# Mutating a nanobody against a Faecalibacter thioesterase family protein

Target sequence: MSRIKINLPTSSIFDTIIPVRITDLNYGNHLANDRLLSIIHEARVQFLNHFGWNEMNVGGVGIIMADVGIEYKNQAYYGDELKISISVGEFSRASFDIFYEIKCQDKLIAKVKTGIVTFNYQENKVVEVPEKVKLMFKNENDTNKTI

Starting binder sequence: QVQLVESGGGSVQAGGSLRLSCAASGNVSRIKIYGWFRQAPGKEREGVAALRTGDGIAYYADSVKGRFTVSLDNAKNTVYLQMNSLKPEDTALYYCAALRLSTLELWFHPLLYHYWGQGTQVTVSA

The predicted pose of the binder on its target:
Amino acid sequence: MSRIKINLPTSSIFDTIIPVRITDLNYGNHLANDRLLSIIHEARVQFLNHFGWNEMNVGGVGIIMADVGIEYKNQAYYGDELKISISVGEFSRASFDIFYEIKCQDKLIAKVKTGIVTFNYQENKVVEVPEKVKLMFKNENDTNKTI
Amino acid sequence: QVQLVESGGGSVQAGGSLRLSCAASGNVSRIKIYGWFRQAPGKEREGVAALRTGDGIAYYADSVKGRFTVSLDNAKNTVYLQMNSLKPEDTALYYCAALRLSTLELWFHPLLYHYWGQGTQVTVSA
Repeated sequence: MSRIKINLPTSSIFDTIIPVRITDLNYGNHLANDRLLSIIHEARVQFLNHFGWNEMNVGGVGIIMADVGIEYKNQAYYGDELKISISVGEFSRASFDIFYEIKCQDKLIAKVKTGIVTFNYQENKVVEVPEKVKLMFKNENDTNKTI
Repeated sequence: QVQLVESGGGSVQAGGSLRLSCAASGNVSRIKIYGWFRQAPGKEREGVAALRTGDGIAYYADSVKGRFTVSLDNAKNTVYLQMNSLKPEDTALYYCAALRLSTLELWFHPLLYHYWGQGTQVTVSA
């Protein structure tokens, strides 16, 4: 059995800041592991909204989360402002990965990867990633690399 | 990346058995699911069986349950499909496929799979 190891892309295409709230804590006064996924979900929604999309409409298709990998590094506490840096990669015909780097004041909290499948909910079918989605993410990535 | 090479196809009479092999090479550490698919002439490619590498859980199409068994030899990176009690309707080109996502709920969707073998023919005569 191998440990989860996540290799983040070298640059992000979207950043957001989400605070750790009192309701996100476990009994030990740290950010609960399951609450991290909820925070990442908020970040993903903000990321998609940045492109004019949402989880039901990413370039004309829906998405579903097929799997998730989490590499926990450090604890986070109430009132911490989590900087979540999002990138995409590993495109296939019907899937891609969203990568999340979670930091607080330059301390690495966690790395996350969600496997995303493009899906038509009306037909209950896996569908191809629209070319415009691939192009939109590629164009944003190229702009971020030209510094 | 990942290369998949099937072997073990052939002709048998109904009631017979065959074992298909799929040798995986390249960056196989990222593979979470191996799948077997088949396609008969004039029909769409359909899922036959899938196996998750991490825990060995396997799923089967209803038409092959109890007759087919998928297995993995991790040391050889080789996936097997043992096909027993073969029927003429099992005649098809059989493909090995590999998936980098771990969800078995979508195992039967061929569009999801990242890598494909060239296929090996299985012919079952009455």

All structures and effects on binding here are computed estimates, not measurements.

## Mutant 1: p.Leu101Arg

Binder Leu101, in CDR3, rests against target Ala66 and Asp67. True or false: p.Leu101Arg makes the nanobody a weaker binder.

Prediction: True, much weaker. No reliable complex emerges. Despite the acidic neighbour, the site may lack room for arginine.

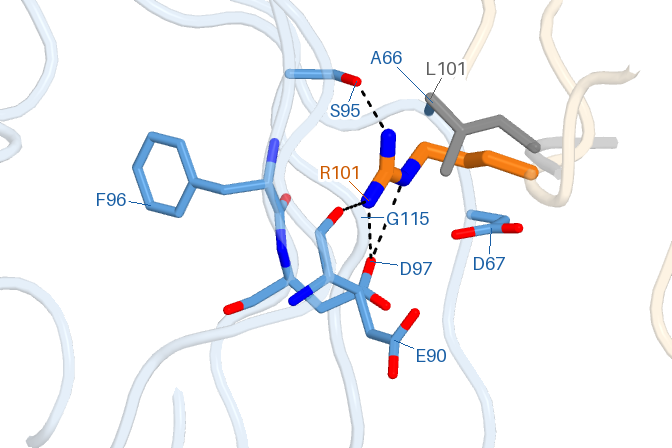
The p.Leu101Arg site (old side chain gray, new orange) near target Ala66, Asp67 and Asp97 (blue). The close-ups each come from a single predicted structure, whose polar contacts are dashed; the discussion ignores those that don't recur across predictions.

## Mutant 2: p.Leu101Phe, p.Ser102Lys, p.Leu106Val

In CDR3, Leu101 touches target Ala66 and Asp67, Ser102 hydrogen-bonds to target Asp67, and Leu106 meets target Ile64 and Val117. Would these mutations leave binding unaffected?

Prediction: No, binding drops sharply. The binder's placement becomes uncertain. Losing serine's hydroxyl could contribute, though no mutation is isolated.

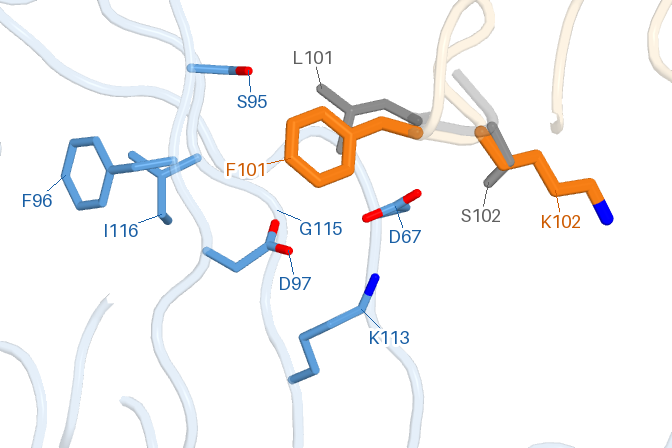
Mutations p.Leu101Phe and p.Ser102Lys, overlaid on the earlier pose, near target Asp67.

## Mutant 3: p.Leu101His, p.Leu106Phe, p.Leu112Gly

These CDR3 leucines together cover target Ile64, Ala66, Asp67 and Val117. Does replacing them reduce binding?

Prediction: Yes, greatly. No dependable pose remains, perhaps because too much nonpolar packing is disturbed.

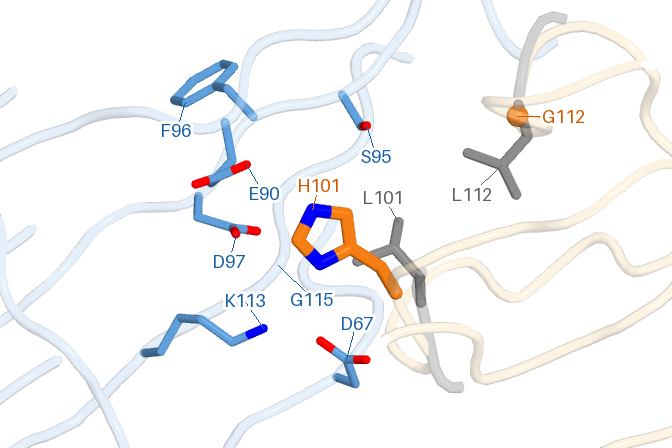
Mutations p.Leu101His and p.Leu112Gly, overlaid on the earlier pose, near target Asp67 and Ser95.

## Mutant 4: p.His109Tyr

His109, in CDR3, leans on target Val126. True or false: with p.His109Tyr, the nanobody no longer binds as well as the running best.

Prediction: False; it binds far better and becomes the running best. Tyr109 lies against target Lys125 and Val126 and hydrogen-bonds to the backbone of target Asn124, while binder Leu106 also reaches Val126. The larger ring and its hydroxyl probably suit this strand better.

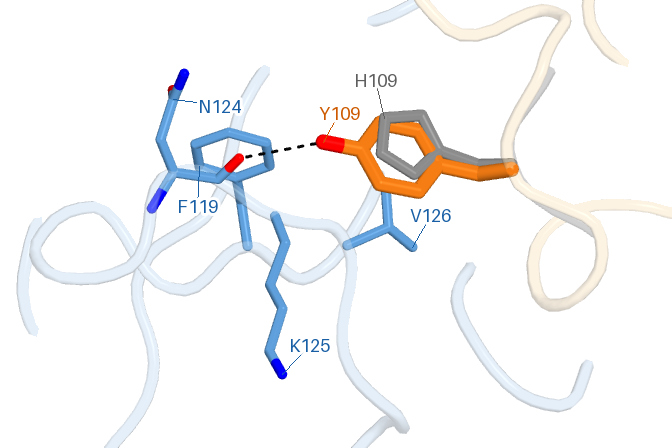
Mutation p.His109Tyr beside target Asn124, Lys125 and Val126.

## Mutant 5: p.Arg30Phe, p.Leu101Ile, p.Leu112Ala

Arg30, in CDR1, forms a salt bridge with target Glu90; binder Leu101 and Leu112 touch target Ala66 and Val117, respectively. What do these mutations do to affinity?

Prediction: They lower it steeply. With no trustworthy complex, the cause is unclear, though alanine may leave a gap.

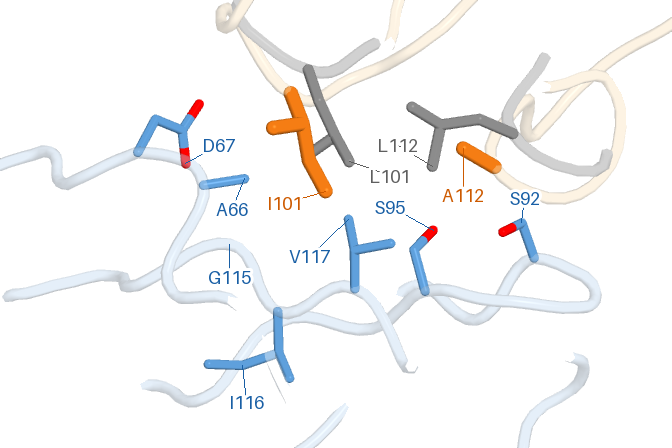
Mutations p.Leu101Ile and p.Leu112Ala near target Ala66 and Val117.

## Mutant 6: p.Arg100Asn, p.Thr103Ser, p.Leu112Asn

In CDR3, Arg100 pairs with target Glu90, Thr103 touches target Ala66, and Leu112 touches target Val117. What is the consequence for target engagement?

Prediction: Probably much weaker engagement. No convincing pose is found, plausibly because both charge pairing and nonpolar surface are removed.

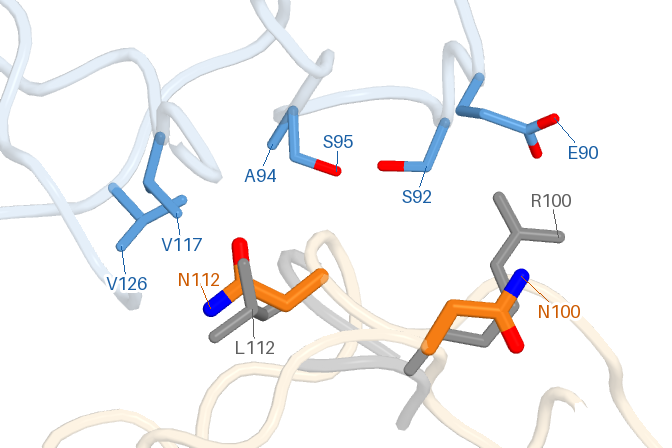
Mutations p.Arg100Asn and p.Leu112Asn near target Glu90 and Val117.

## Mutant 7: p.Arg30Thr, p.Tyr109Asp, p.Leu112Ile

Binder Arg30 pairs with target Glu90, Tyr109 lines target Asn124 to Val126, and Leu112 meets target Val117. True or false: these mutations weaken binding.

Prediction: True. Ile112 adds backbone hydrogen bonds to target Ser92 and Ser95, but Thr30 makes no lasting contact and Asp109 keeps only target Val126. Losing the tyrosine ring likely contributes.

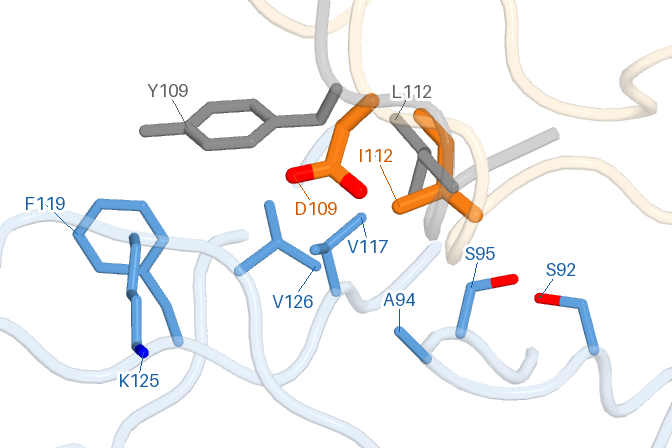
Mutations p.Tyr109Asp and p.Leu112Ile near target Val117, Lys125 and Val126.

## Mutant 8: p.Arg30Lys

Binder Arg30 bridges to target Glu90. Is it true that lysine, also positive, would leave binding unaffected?

Prediction: No, binding drops. Lys30 finds no stable partner, and binder His114 loses its hydrogen bond to target Ser95. Charge alone apparently cannot preserve the bridge.

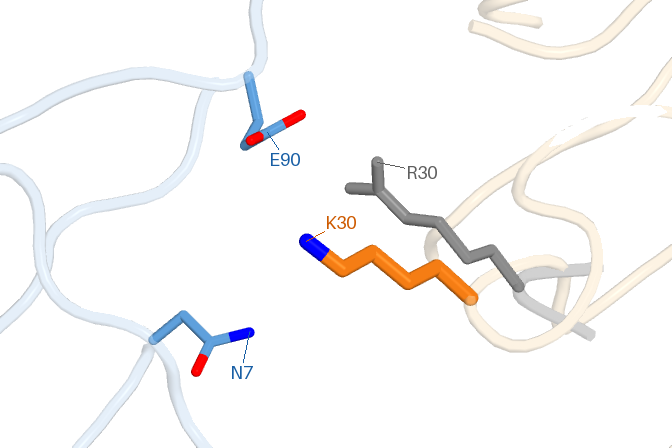
Mutation p.Arg30Lys with target Asn7 and Glu90.

## Mutant 9: p.Thr103Leu, p.Leu106His, p.Leu112Ile

Binder Thr103 touches target Ala66, while the two leucines together cover target Val117 and Val126. Do these mutations reduce binding?

Prediction: Yes. All three replacements still make contact, but the binder loses Arg30's salt bridge and hydrogen bonds from Ser102 and Tyr109. Polar His106 may also be a poor partner for target Phe119 and Val126.

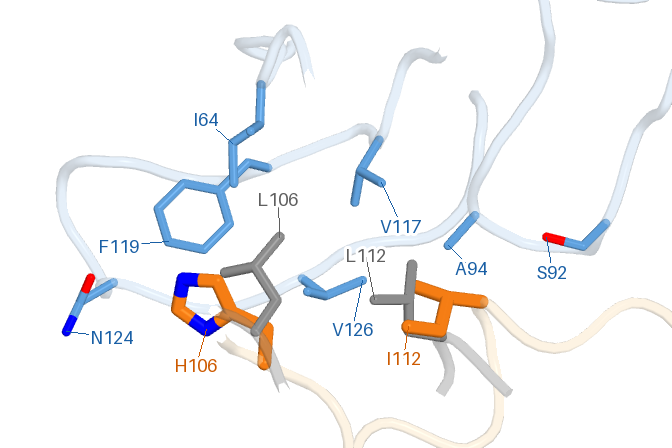
Mutations p.Leu106His and p.Leu112Ile near target Val117, Phe119 and Val126.

## Mutant 10: p.Thr103Tyr, p.Leu106Val, p.Leu111Val

Leu111, in CDR3, spans target Arg93, Ala94 and Val126 to Glu128. Binder Thr103 meets target Ala66, and Leu106 meets target Val117 and Val126. True or false: this mutant binds less well than the running best.

Prediction: True, far less well. Tyr103 adds target Ile64, but Val106 loses target Val117, and Val111, despite new backbone bonds, loses target Val126 to Glu128. The valines may be too short.

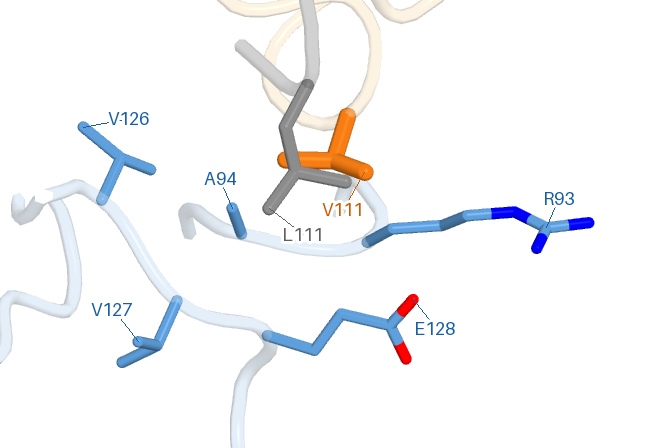
Mutation p.Leu111Val with target Arg93, Ala94 and Val126 to Glu128.

## Mutant 11: p.Leu111Ile

Binder Leu111 sits between the target's Arg93–Ala94 loop and Val126 to Glu128. What does p.Leu111Ile do to affinity?

Prediction: Nothing meaningful, so leucine stays. Ile111 keeps every target partner except Val127, suggesting that equal bulk serves about equally well.

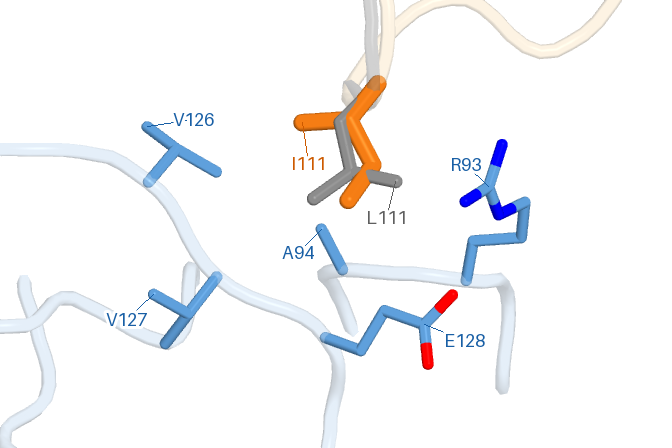
Mutation p.Leu111Ile with target Arg93, Ala94 and Val126 to Glu128.

## Mutant 12: p.Arg30Tyr

Binder Arg30 still pairs with target Glu90. What follows from p.Arg30Tyr for target engagement?

Prediction: Probably no change, and the running best stands. Tyr30 hydrogen-bonds to target Asn7, and binder Arg100 gains a salt bridge to target Asp97. These gains may offset the lost bridge and contacts shed by binder Tyr109 and Leu111.

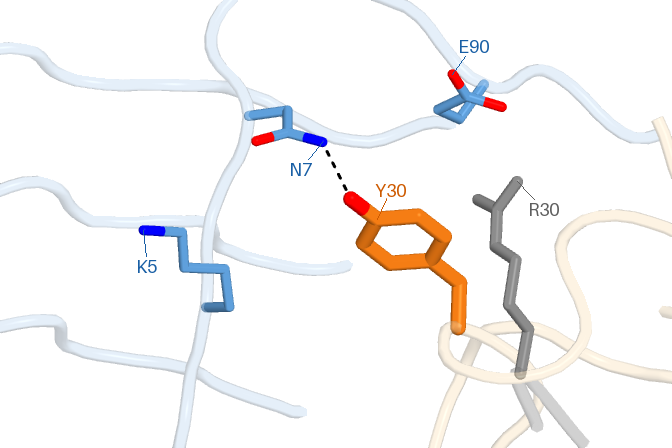
Mutation p.Arg30Tyr near target Lys5, Asn7 and Glu90.

## Mutant 13: p.Arg30Gln, p.Leu106Phe, p.Leu111Met

Binder Arg30 pairs with target Glu90, Leu106 covers target Val117 and Val126, and Leu111 spans target Arg93, Ala94 and Val126 to Glu128. True or false: these mutations make a weaker binder.

Prediction: False; it is stronger and becomes the running best, keeping Tyr109. Gln30 only grazes target Glu90, but Phe106 reaches target Ile64, Phe119 and Val126. Met111 retains leucine's packing and adds backbone hydrogen bonds to target Ser92, Arg93 and Ala94, while binder Arg100 gains a bridge to target Asp97. Fuller packing and backbone pairing may both help, but no single mutation can be credited.

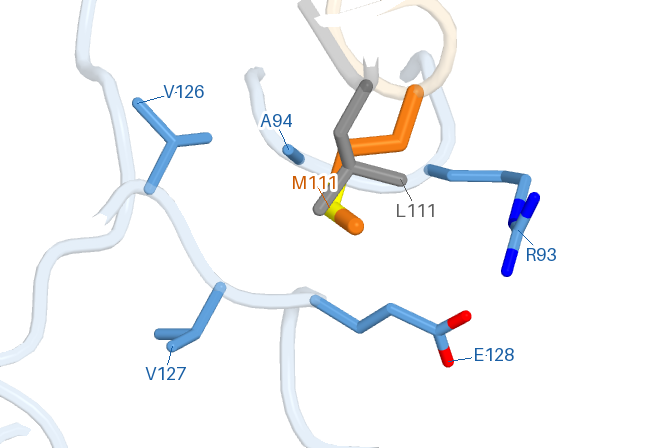
Mutation p.Leu111Met with target Arg93, Ala94 and Val126 to Glu128.

## Mutant 14: p.Phe106Tyr

Binder Phe106 nestles against target Ile64, Phe119 and Val126. Is it true that p.Phe106Tyr would leave binding unaffected?

Prediction: Yes, essentially, so phenylalanine stays. Tyr106 has the same partners, suggesting that the ring does the work.

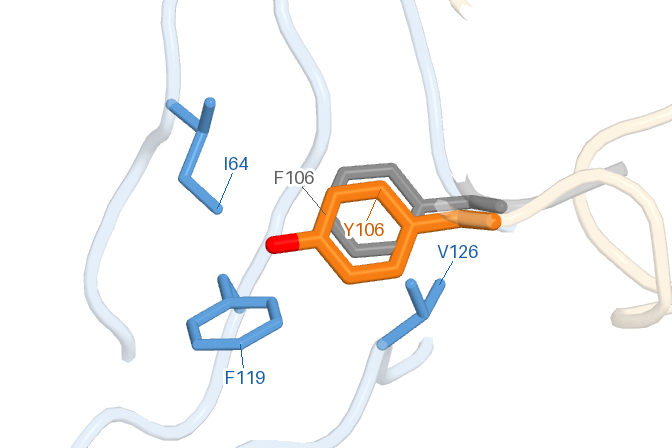
Mutation p.Phe106Tyr with target Ile64, Phe119 and Val126.

## Mutant 15: p.Phe106Ser

Binder Phe106 covers that same hydrophobic target patch. Does p.Phe106Ser reduce binding?

Prediction: Yes, severely. Ser106 merely brushes target Val126, and binder Ser102 loses a hydrogen bond to target Asp67. Small, polar serine presumably leaves the patch uncovered.

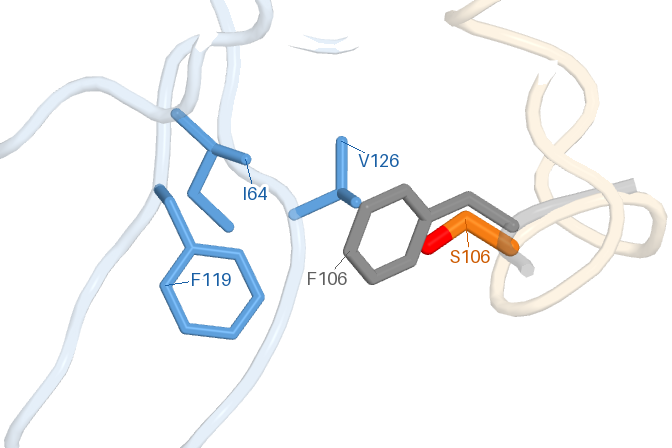
Mutation p.Phe106Ser with target Ile64, Phe119 and Val126.

## Mutant 16: p.Thr103Arg, p.Phe106Glu, p.Tyr109Gly

Binder Thr103 touches target Ala66, and the two rings together cover target Ile64, Phe119, Lys125 and Val126. True or false: this mutant binds less well than the running best.

Prediction: True, by a wide margin. Arg103 scarcely reaches target Ala66, and neither Glu106 nor Gly109 holds a contact. Removing both rings is a likely cause.

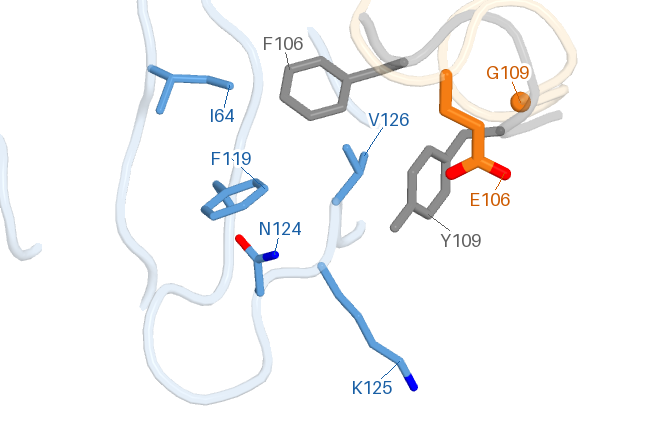
Mutations p.Phe106Glu and p.Tyr109Gly near target Ile64, Phe119 and Val126.

## Mutant 17: p.Leu112Lys

Binder Leu112 lies against target Ala94 and Val117, its backbone hydrogen-bonded to target Ser92. What does p.Leu112Lys do to affinity?

Prediction: It lowers it drastically. No credible complex results, probably because burying a charge among nonpolar residues is costly.

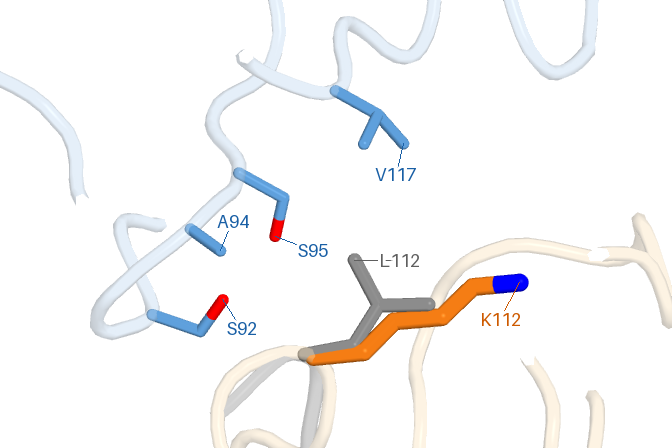
Mutation p.Leu112Lys, overlaid on the earlier pose, near target Ala94 and Val117.

## Mutant 18: p.Gln30His, p.Arg100Asn, p.Tyr109Trp

Binder Gln30 grazes target Glu90, Arg100 bridges target Glu90 and Asp97, and Tyr109 lines target Lys125 and Val126. What is the consequence for engagement?

Prediction: Probably much weaker engagement. His30 and Asn100 lack consistent partners, Trp109 still packs but drops the hydrogen bond to target Val126, and binder Met111 loses two backbone bonds. The missing salt bridges plausibly matter, though their effect is not isolated.

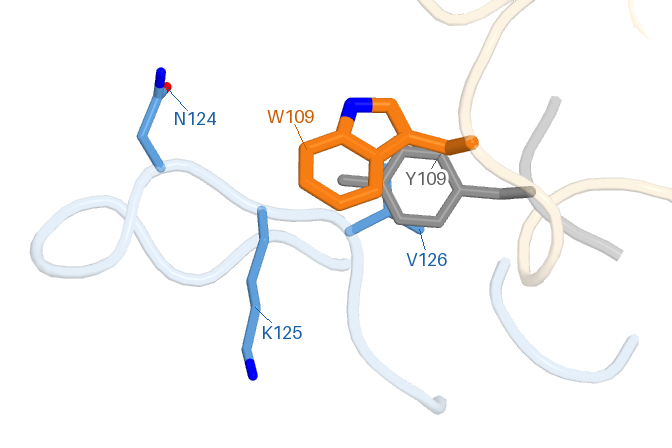
Mutation p.Tyr109Trp beside target Asn124, Lys125 and Val126.

## The overall best: p.Arg30Gln, p.Leu106Phe, p.His109Tyr, p.Leu111Met

Mutant 13 is predicted to bind far better than the starting design.

Final sequence: QVQLVESGGGSVQAGGSLRLSCAASGNVSQIKIYGWFRQAPGKEREGVAALRTGDGIAYYADSVKGRFTVSLDNAKNTVYLQMNSLKPEDTALYYCAALRLSTLEFWFYPMLYHYWGQGTQVTVSA

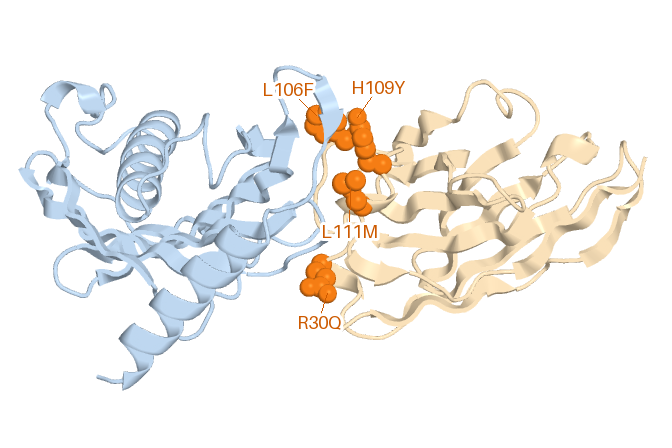
The final complex, with the target pale blue, the binder pale orange and mutated side chains as orange spheres.

## What this target wants

The predictions favor an interface carried by CDR3. They prefer phenylalanine or tyrosine at binder position 106, over target Ile64, Phe119 and Val126, and tyrosine at 109, along target Lys125 and Val126. Position 111 suits a sizeable nonpolar residue such as methionine, leucine or isoleucine.

They also favor keeping binder Leu101, Thr103 and Leu112 for packing, Ser102 for hydrogen bonds to target Asp67, and Arg100 for target Glu90 and Asp97, although positions 100, 102 and 103 change only in combinations. Position 30 can do without its salt bridge, yet lysine fares worse there.

The clearest things to avoid, by these predictions, are positive charge at 101 or 112 and a small polar residue at 106.